Notebook: single swaps in a minibinder against a DUF1937 domain-containing protein

The target is a DUF1937 domain-containing protein from a viral metagenome, and the sequence shown may be one domain of it. The binder is a 67-residue minibinder. All structures and outcomes here are computed; nothing has been measured at the bench.

Target sequence: MEKTSEITYLASVYFSPDWKVKEHRYNLACQACNFLIRDENIMVFSPIVHWHHVSVRFGIPGDYQTWKEYNGRMIELLSSFTILLTNDWEESKGGADELEYAQLLGKPIKTLKHLKNNKFKLLD

Starting binder sequence: MSVSEKELIELAKEAIEKAGSPSEAIKVIWAAQKEVRSSGGSEDTYRNVIKEIIKAFFKFVNKKVDD

The two are predicted to dock like this:
């Protein structure tokens, strides 16, 4: 059961100057984590789920450059890299960079497709 | 002469469309990232090229999910 002991880094789009968009992206990352944990029995770390409230409460900027080093170290530490594919993922300034880094490190890459009605499908 | 931004984007889009799996398509993204980095382009060039290729990847994944 080696798969159940691995922890995946969930990469998803977050930052927006519009608070409603940012909150929506946070909630979507939460739902994706719930799906991975409950339906796929996969341990997951999402920097968005982990840090959103700290960022908001203390005014830490939520942009890619502010968190780049921290997220990079988490990508190094975790066993795989999972892309949460939403319709706006290409708007992420850090998404391509994180994918590139994960690939440079030889991490297995998975794709988690967000479907209508907040359902998800894990793809090869 | 080096491969232009437009040519790299078109080659990568074609390769992604012909990919047999999301994993194969992701390898195309990786190859494009390496090509742009090795060509010495600006960060803006990298962002623009890779953004277009990622759009093609989205289209590919959506098509495969529907299949």

The binder meets the target with its second and third helices. The target's side of the site has two characters. One is a helical stretch rich in acids, with E90, E91, D97 and E100 set among W89, K93, A96, L99, Q103 and L104. The other is a strand surface of mostly nonpolar residues, including L85, I109, L115 and L123, with K113 among them and the acidic D124 at the chain's end. In the starting model, binder helix 2 places P22 on L123, I26 on I109, I29 on L99 and W30 on Q103 and L104, while R37 forms a salt bridge with E100. Binder helix 3 places Y46 and R47 by the target's acids, then F57, F58, V61, N62 and V65 along L85, K113 and L123. Each mutant below is compared with the current lead, which at first is the starting design.

Mutant 1: I50→Q. I50 sits in binder helix 3 and only grazes the target's A96. The swap replaces a branched, nonpolar side chain with a longer one ending in a polar amide. It is computed to be unfavorable, by a plain margin, and the starting design stays as the lead. In the model Q50 actually rests more fully against A96 than I50 did, so the contacts do not explain the loss.

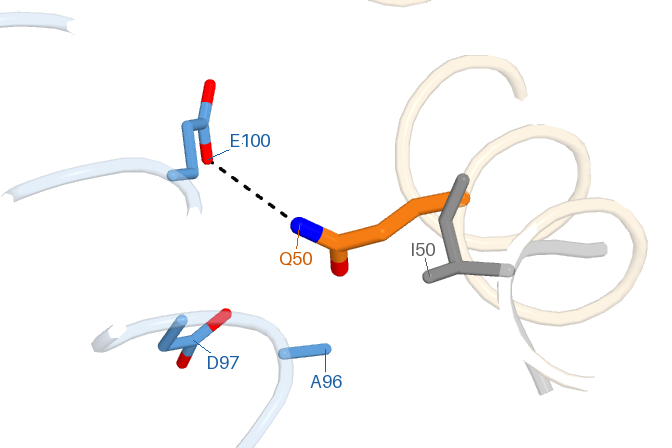
Close-up of I50→Q near target residues A96, D97 and E100, with the old side chain in gray, the new one in orange and the target's residues in blue. Throughout, dashed lines are the polar contacts of just the one model drawn; some don't hold up in repeat predictions, and the text doesn't count them.

Mutant 2: I26→E. In binder helix 2, I26 lies against the target's I109, one nonpolar side chain on another. The swap puts a negative charge in its place. The mutant comes out far behind in the prediction and is set aside. The model gives E26 no reliable placement, so its contacts cannot be read. A likely reason is that a charged group is a poor partner for I109, which offers it nothing polar in return for leaving water.

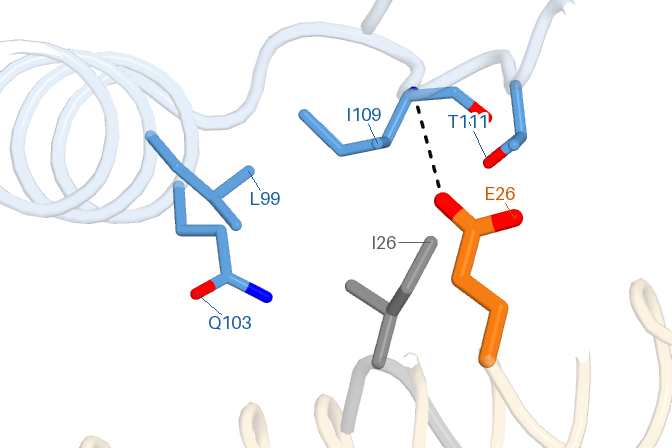
Close-up of I26→E with target residues L99, Q103, I109 and T111.

Mutant 3: R37→Y. R37, near the end of binder helix 2, forms a salt bridge with the target's E100. Tyrosine brings an aromatic ring and a hydroxyl but no positive charge. The swap is strongly disfavored by the calculation, and R37 stays. Y37 is not placed with any confidence, so what it touches is unknown. The loss fits the removal of a positive charge from beside an acid.

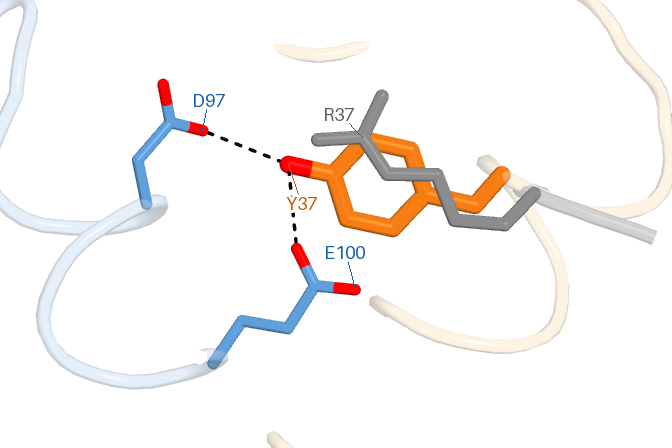
Close-up of R37→Y with target residues D97 and E100.

Mutant 4: R47→Y. R47, in binder helix 3, forms a salt bridge with the target's D97. As in the previous mutant, arginine gives way to tyrosine beside an acid. This time the swap comes out far ahead in the prediction, and Y47 is carried forward in a new lead. Y47 rests on both K93 and D97 and hydrogen-bonds to D97. Nearby, K51 of the binder now forms a salt bridge with E91, and F58 reaches T86 and N87, while I54 leaves A96. The likely gain is that tyrosine keeps a polar link to D97 and adds a broad aromatic surface, though the shifts around it may contribute.

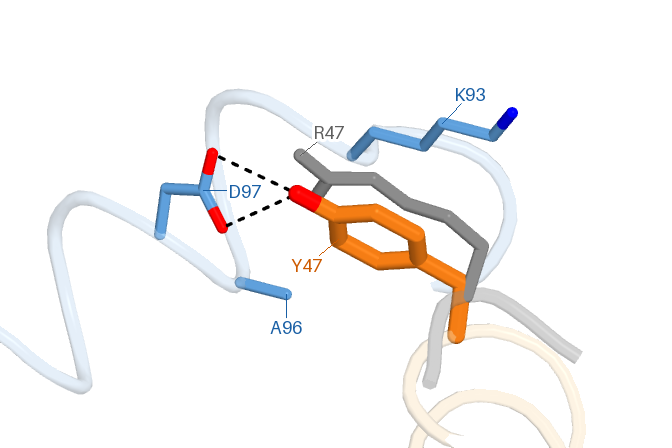
Close-up of R47→Y with target residues K93, A96 and D97.

Mutant 5: I53→V. I53 is in binder helix 3 but has no steady contact with the target. Valine is the same kind of side chain, one carbon smaller. The calculation sees no real difference, and the lead is unchanged. V53 does not touch the target either. I29 now packs on L99 and K51 on E91, but these additions bring no predicted benefit. A small nonpolar trim away from the target would be expected to matter little.

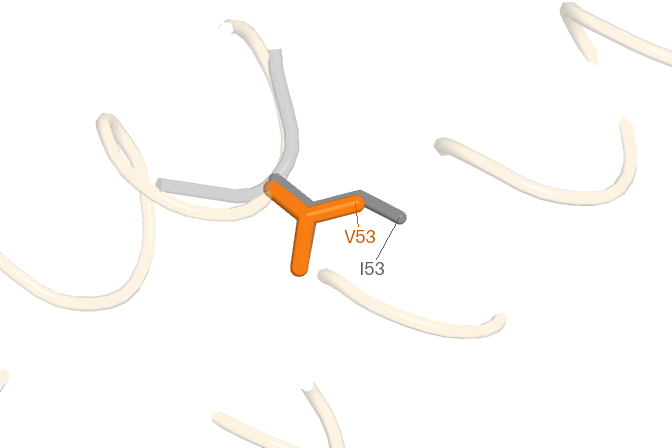
Close-up of I53→V, where no target residue is close enough to be drawn.

Mutant 6: S21→T. S21 lies in the loop just before binder helix 2 and makes only slight contact with the target's D124. Threonine keeps the hydroxyl and adds a methyl group. The prediction is level with the current lead, which stays. T21 touches D124 as lightly as S21 did. Next to it, S23 trades its hydrogen bond to the backbone of D124 for one to that residue's side chain. The two side chains are alike in polarity, which fits the flat result.

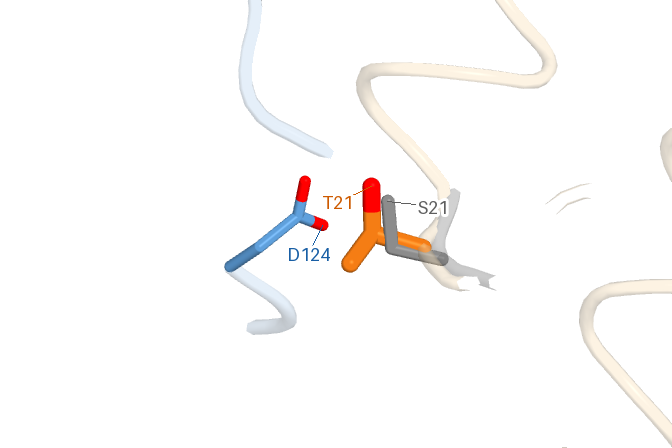
Close-up of S21→T with target residue D124.

Mutant 7: I26→V. The position from mutant 2 returns, with I26 still packed on the target's I109. Here the replacement is nonpolar and slightly smaller. It is computed to be neither favorable nor unfavorable, so I26 is kept. V26 holds the contact with I109, and I29 gains packing on L99. Set beside the large loss with glutamate, this suggests that the position needs a nonpolar side chain more than it needs isoleucine in particular.

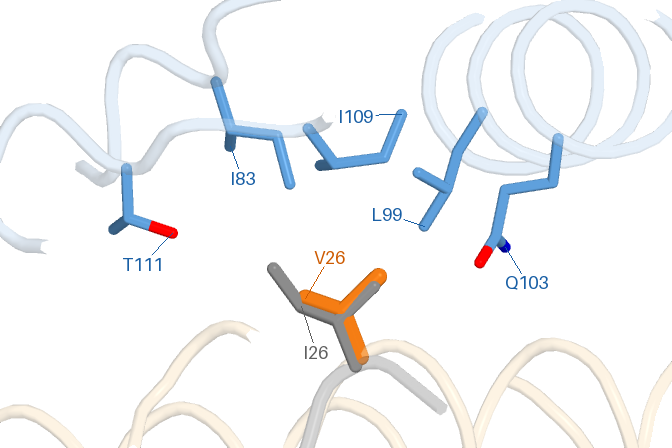
Close-up of I26→V with target residues I83, L99, Q103, I109 and T111.

Mutant 8: Q33→N. In the current lead, Q33 of binder helix 2 does several jobs: its side chain hydrogen-bonds to the backbone of A96 and to Q103, and it packs on E100. Asparagine has the same amide on a shorter chain. The swap is disfavored by the calculation, and Q33 stays. N33 still packs on E100 but makes neither hydrogen bond. Elsewhere P22 loses D124 and K51 loses E90, while I29 gains L99. The simplest inference is that the shorter side chain cannot reach the partners that glutamine does.

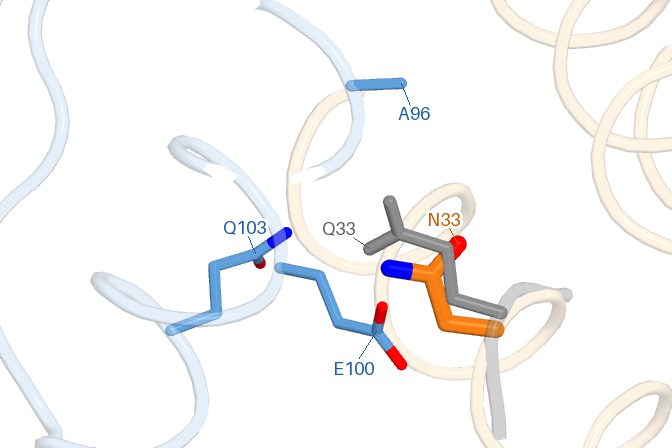
Close-up of Q33→N with target residues A96, E100 and Q103.

Mutant 9: P22→L. P22, in the first turn of binder helix 2, packs on the target's L123 and D124. Leucine is larger, more flexible and also nonpolar. The outcome is about even with the current lead, and P22 is retained. L22 rests on the same two residues, but S23 no longer hydrogen-bonds to the backbone of D124. Either nonpolar side chain seems able to cover L123, which would account for the small effect.

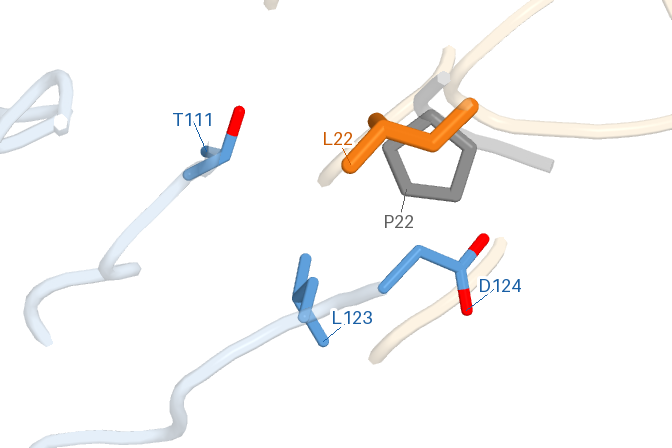
Close-up of P22→L with target residues T111, L123 and D124.

Mutant 10: S21→D. The loop residue S21 again starts with only a light touch on D124. Aspartate would set a negative charge near a target residue that is itself negative. Despite that, the calculation finds little to separate the mutant from the current lead, and S21 stays. D21 does sit close to D124 with like charge, and K51 gains packing on E91. The edge of the site, where contact is slight, may leave the two acids enough water to soften their repulsion.

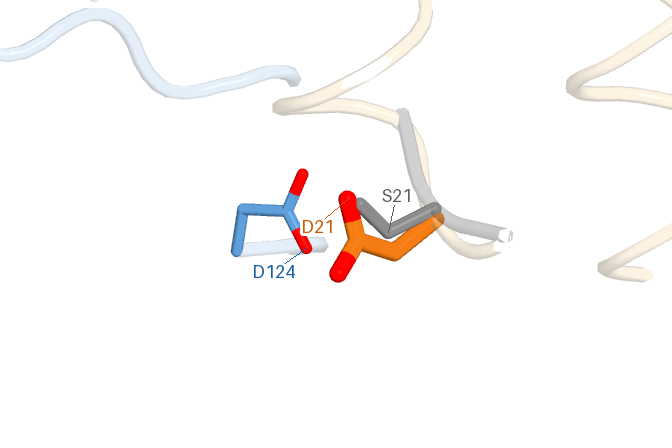
Close-up of S21→D with target residue D124.

Mutant 11: Y46→E. Y46, in binder helix 3, hydrogen-bonds to the target's E100. The swap exchanges a neutral aromatic side chain for an acid. It comes out far behind in the prediction, and the lead keeps Y46. E46 has no steady contact with the target. Y47 loses its packing on D97 and its hydrogen bond there, turning instead to the backbone of E90, and Q33 loses Q103. A new salt bridge between the binder's E43 and the target's K93 does not make up for this. Repulsion from the acidic E100 is the likely cause.

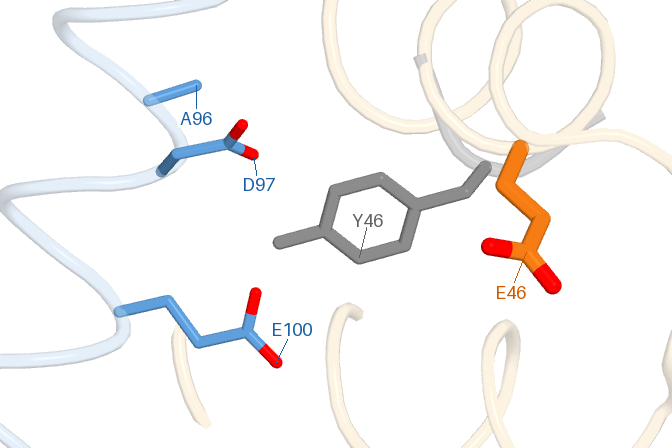
Close-up of Y46→E with target residues A96, D97 and E100.

Mutant 12: K51→T. In the current lead, K51 of binder helix 3 packs on the target's E90 and forms a salt bridge with E91. Threonine is shorter and uncharged. The swap is computed to be unfavorable by a plain margin, so K51 remains. T51 still packs on E91, but the salt bridge and the contact with E90 are gone. I29 gains L99 and I54 regains A96, without rescuing the result. Losing a positive charge beside two acids is a reasonable explanation.

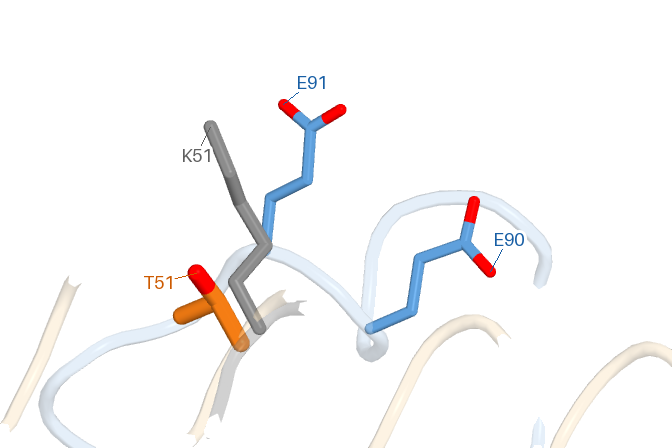
Close-up of K51→T with target residues E90 and E91.

Mutant 13: I50→M. I50 was tried as glutamine in mutant 1, and in the current lead it still only brushes A96. Methionine is nonpolar, like isoleucine, but longer and unbranched. The mutant falls behind the current lead, and I50 is kept. M50 touches A96 just as lightly, so the contacts give no reason for the loss. Since a polar and a nonpolar replacement both lose, polarity alone cannot be the answer; isoleucine's compact, branched shape may matter here.

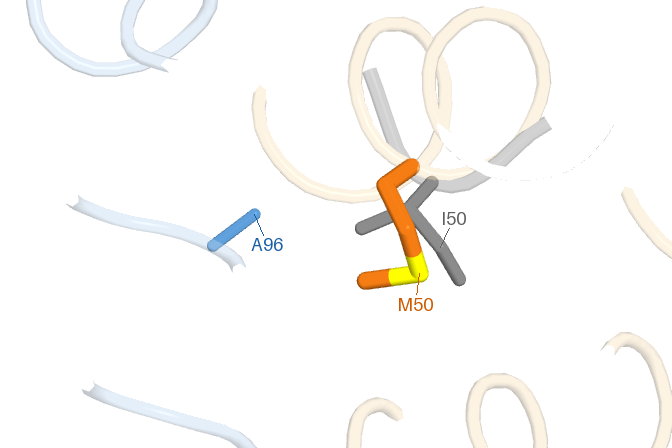
Close-up of I50→M with target residue A96.

Mutant 14: S23→K. S23, early in binder helix 2, hydrogen-bonds through its side chain to the backbone of D124. Lysine is long and positive, and D124 is negative, so the pairing looks plausible on charge. The calculation nevertheless disfavors the swap, and S23 stays. K23 makes only slight contact with D124 and no hydrogen bond. P22 also loses D124, and K51 loses E90. The small serine's hydrogen bond is probably worth more here than a charge that finds no firm partner.

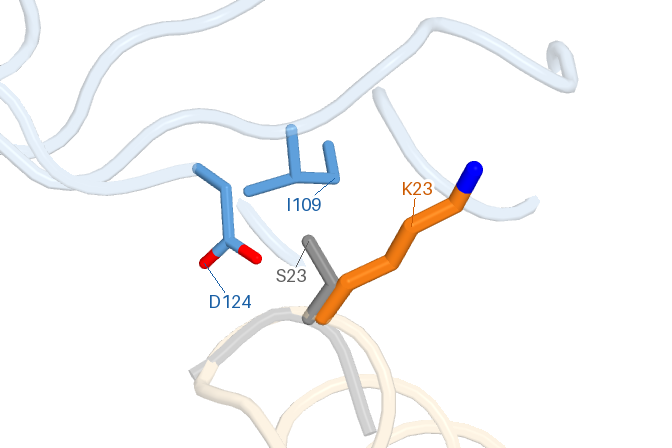
Close-up of S23→K with target residues I109 and D124.

Mutant 15: W30→N. W30, in binder helix 2, spreads over the target's Q103 and L104. Asparagine is much smaller and polar, so a large nonpolar surface is removed. The prediction barely moves, and the current lead is kept. N30 still packs on Q103 but no longer on L104, and Q33 loses its hydrogen bond to Q103. The contacts alone would suggest a cost. One possible reading is that asparagine's polar amide suits Q103 well enough to offset the lost surface.

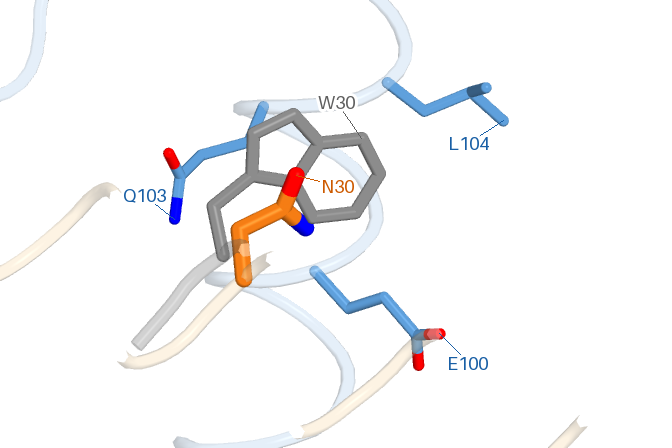
Close-up of W30→N with target residues E100, Q103 and L104.

Mutant 16: I29→V. In the current lead, I29 of binder helix 2 makes only slight contact with the target's L99. Valine is one carbon shorter. The swap is computed to be unfavorable, plainly though not drastically, and I29 stays. V29 touches L99 as lightly as before. The changes lie elsewhere: F57 loses L85, F58 loses T86 and K51 loses E90, while I26 gains L99, I54 gains A96 and K55 forms a salt bridge with E91. The direct contact does not explain the loss, though the weaker hold of the two phenylalanines may be part of it.

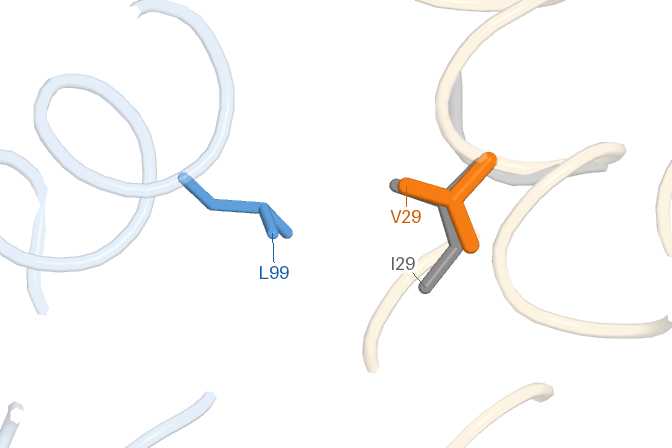
Close-up of I29→V with target residue L99.

Mutant 17: I54→N. In the current lead, I54 of binder helix 3 packs on the target's W89 and E90. Asparagine is similar in size but polar. The swap is favored by the calculation, by a plain margin, and N54 joins Y47 in a new lead. N54 packs on the same W89 and E90, so the list of contacts does not itself show the gain. A polar side chain may simply sit more comfortably than a greasy one beside the charged E90.

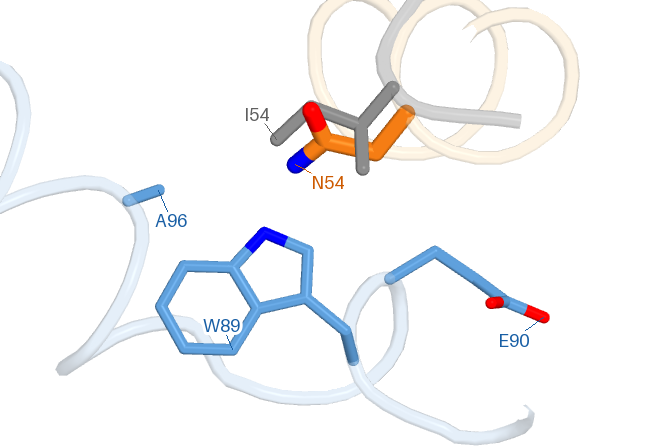
Close-up of I54→N with target residues W89, E90 and A96.

Mutant 18: F58→Y. F58, in binder helix 3, packs on four target residues: L85, T86, N87 and K113. Tyrosine keeps the ring and adds a hydroxyl. The result is a near tie with the current lead, and F58 is kept. Y58 packs on the same four residues. Farther off, K51 loses its salt bridge with E91 and V65 loses L123. The shared aromatic ring probably carries most of what this position offers, which would make the hydroxyl of little consequence.

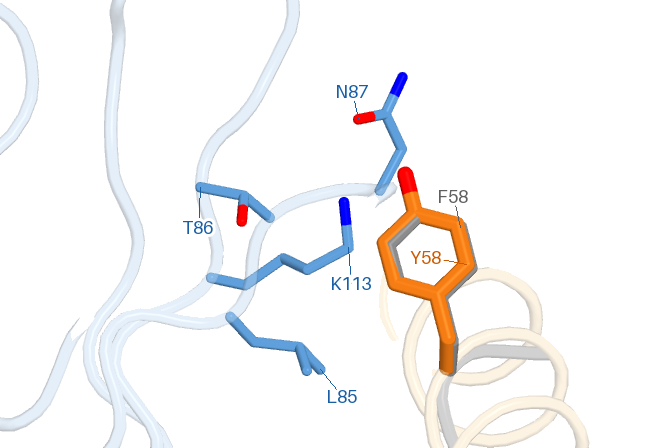
Close-up of F58→Y with target residues L85, T86, N87 and K113.

Mutant 19: V65→I. V65, near the end of binder helix 3, packs on the target's K113, L115 and L123. Isoleucine adds one carbon to the same branched, nonpolar type. The calculation rates the two about equal, and V65 stays. I65 packs on the same three residues. The extra carbon brings no new partner, in keeping with the unchanged prediction.

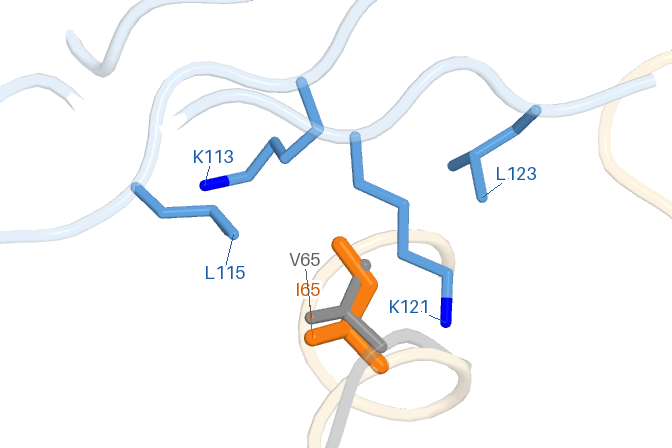
Close-up of V65→I with target residues K113, L115, K121 and L123.

The best design overall is therefore the lead from mutant 17, which carries two swaps from the start, R47→Y and I54→N. It is predicted to be far better than the starting design, with the larger step coming from R47→Y.

Final binder sequence: MSVSEKELIELAKEAIEKAGSPSEAIKVIWAAQKEVRSSGGSEDTYYNVIKEINKAFFKFVNKKVDD

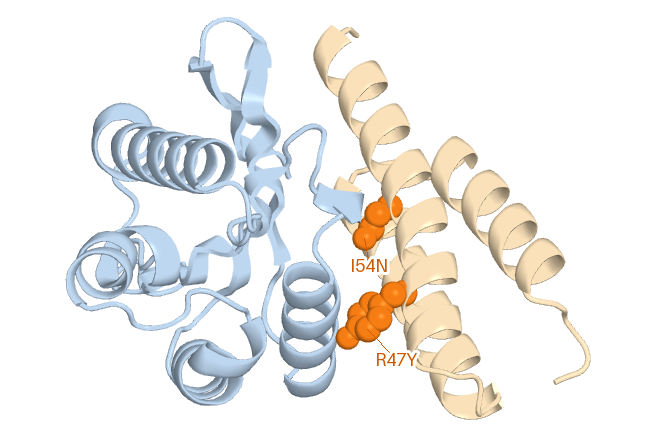
The whole final complex, with the target in pale blue, the binder in pale orange and the side chains that differ from the start shown as orange spheres.

What this target wants from a binder, as far as the predictions go, is a different kind of side chain for each face of the site.

Against the acidic helix, they favor positive or neutral polar groups. R37 forms salt bridges with D97 and E100 in the final model, and K51 forms one with E91; the one replacement tried at each, uncharged in both cases, is predicted to cost binding. Yet positive charge is not a rule for every position near an acid. At 47, tyrosine is predicted to be much better than arginine, packing on K93 and D97 while hydrogen-bonding to D97. At 46, tyrosine is favored over glutamate, which would face E100. At 33, glutamine's length appears to matter, since asparagine loses two hydrogen bonds. At 54, asparagine is favored over isoleucine beside W89 and E90.

Against the strands, the predictions favor nonpolar side chains. Position 26 accepts isoleucine or valine over I109 but not glutamate. Position 22 accepts proline or leucine, and position 65 valine or isoleucine, both over L123. Position 58 wants an aromatic ring over L85 and K113, with phenylalanine and tyrosine about equal. F57, V61 and N62 also touch this region, but no swap tests them.

Some positions are more tolerant and some less clear. S21 can change with little predicted effect, and W30 can become asparagine despite its large contact surface. S23 is best left small, with its hydrogen bond to the backbone of D124. I29 and I50 barely touch the target, yet the replacements tried there are predicted to be worse, for reasons the contacts do not settle.

The main things to avoid are an acid at 26, over the nonpolar I109, or at 46, facing E100, and the loss of positive charge at 37 or 51. A contact count is also a poor guide by itself: Q50 gains contact and loses ground, while N54 keeps the same partners and gains it.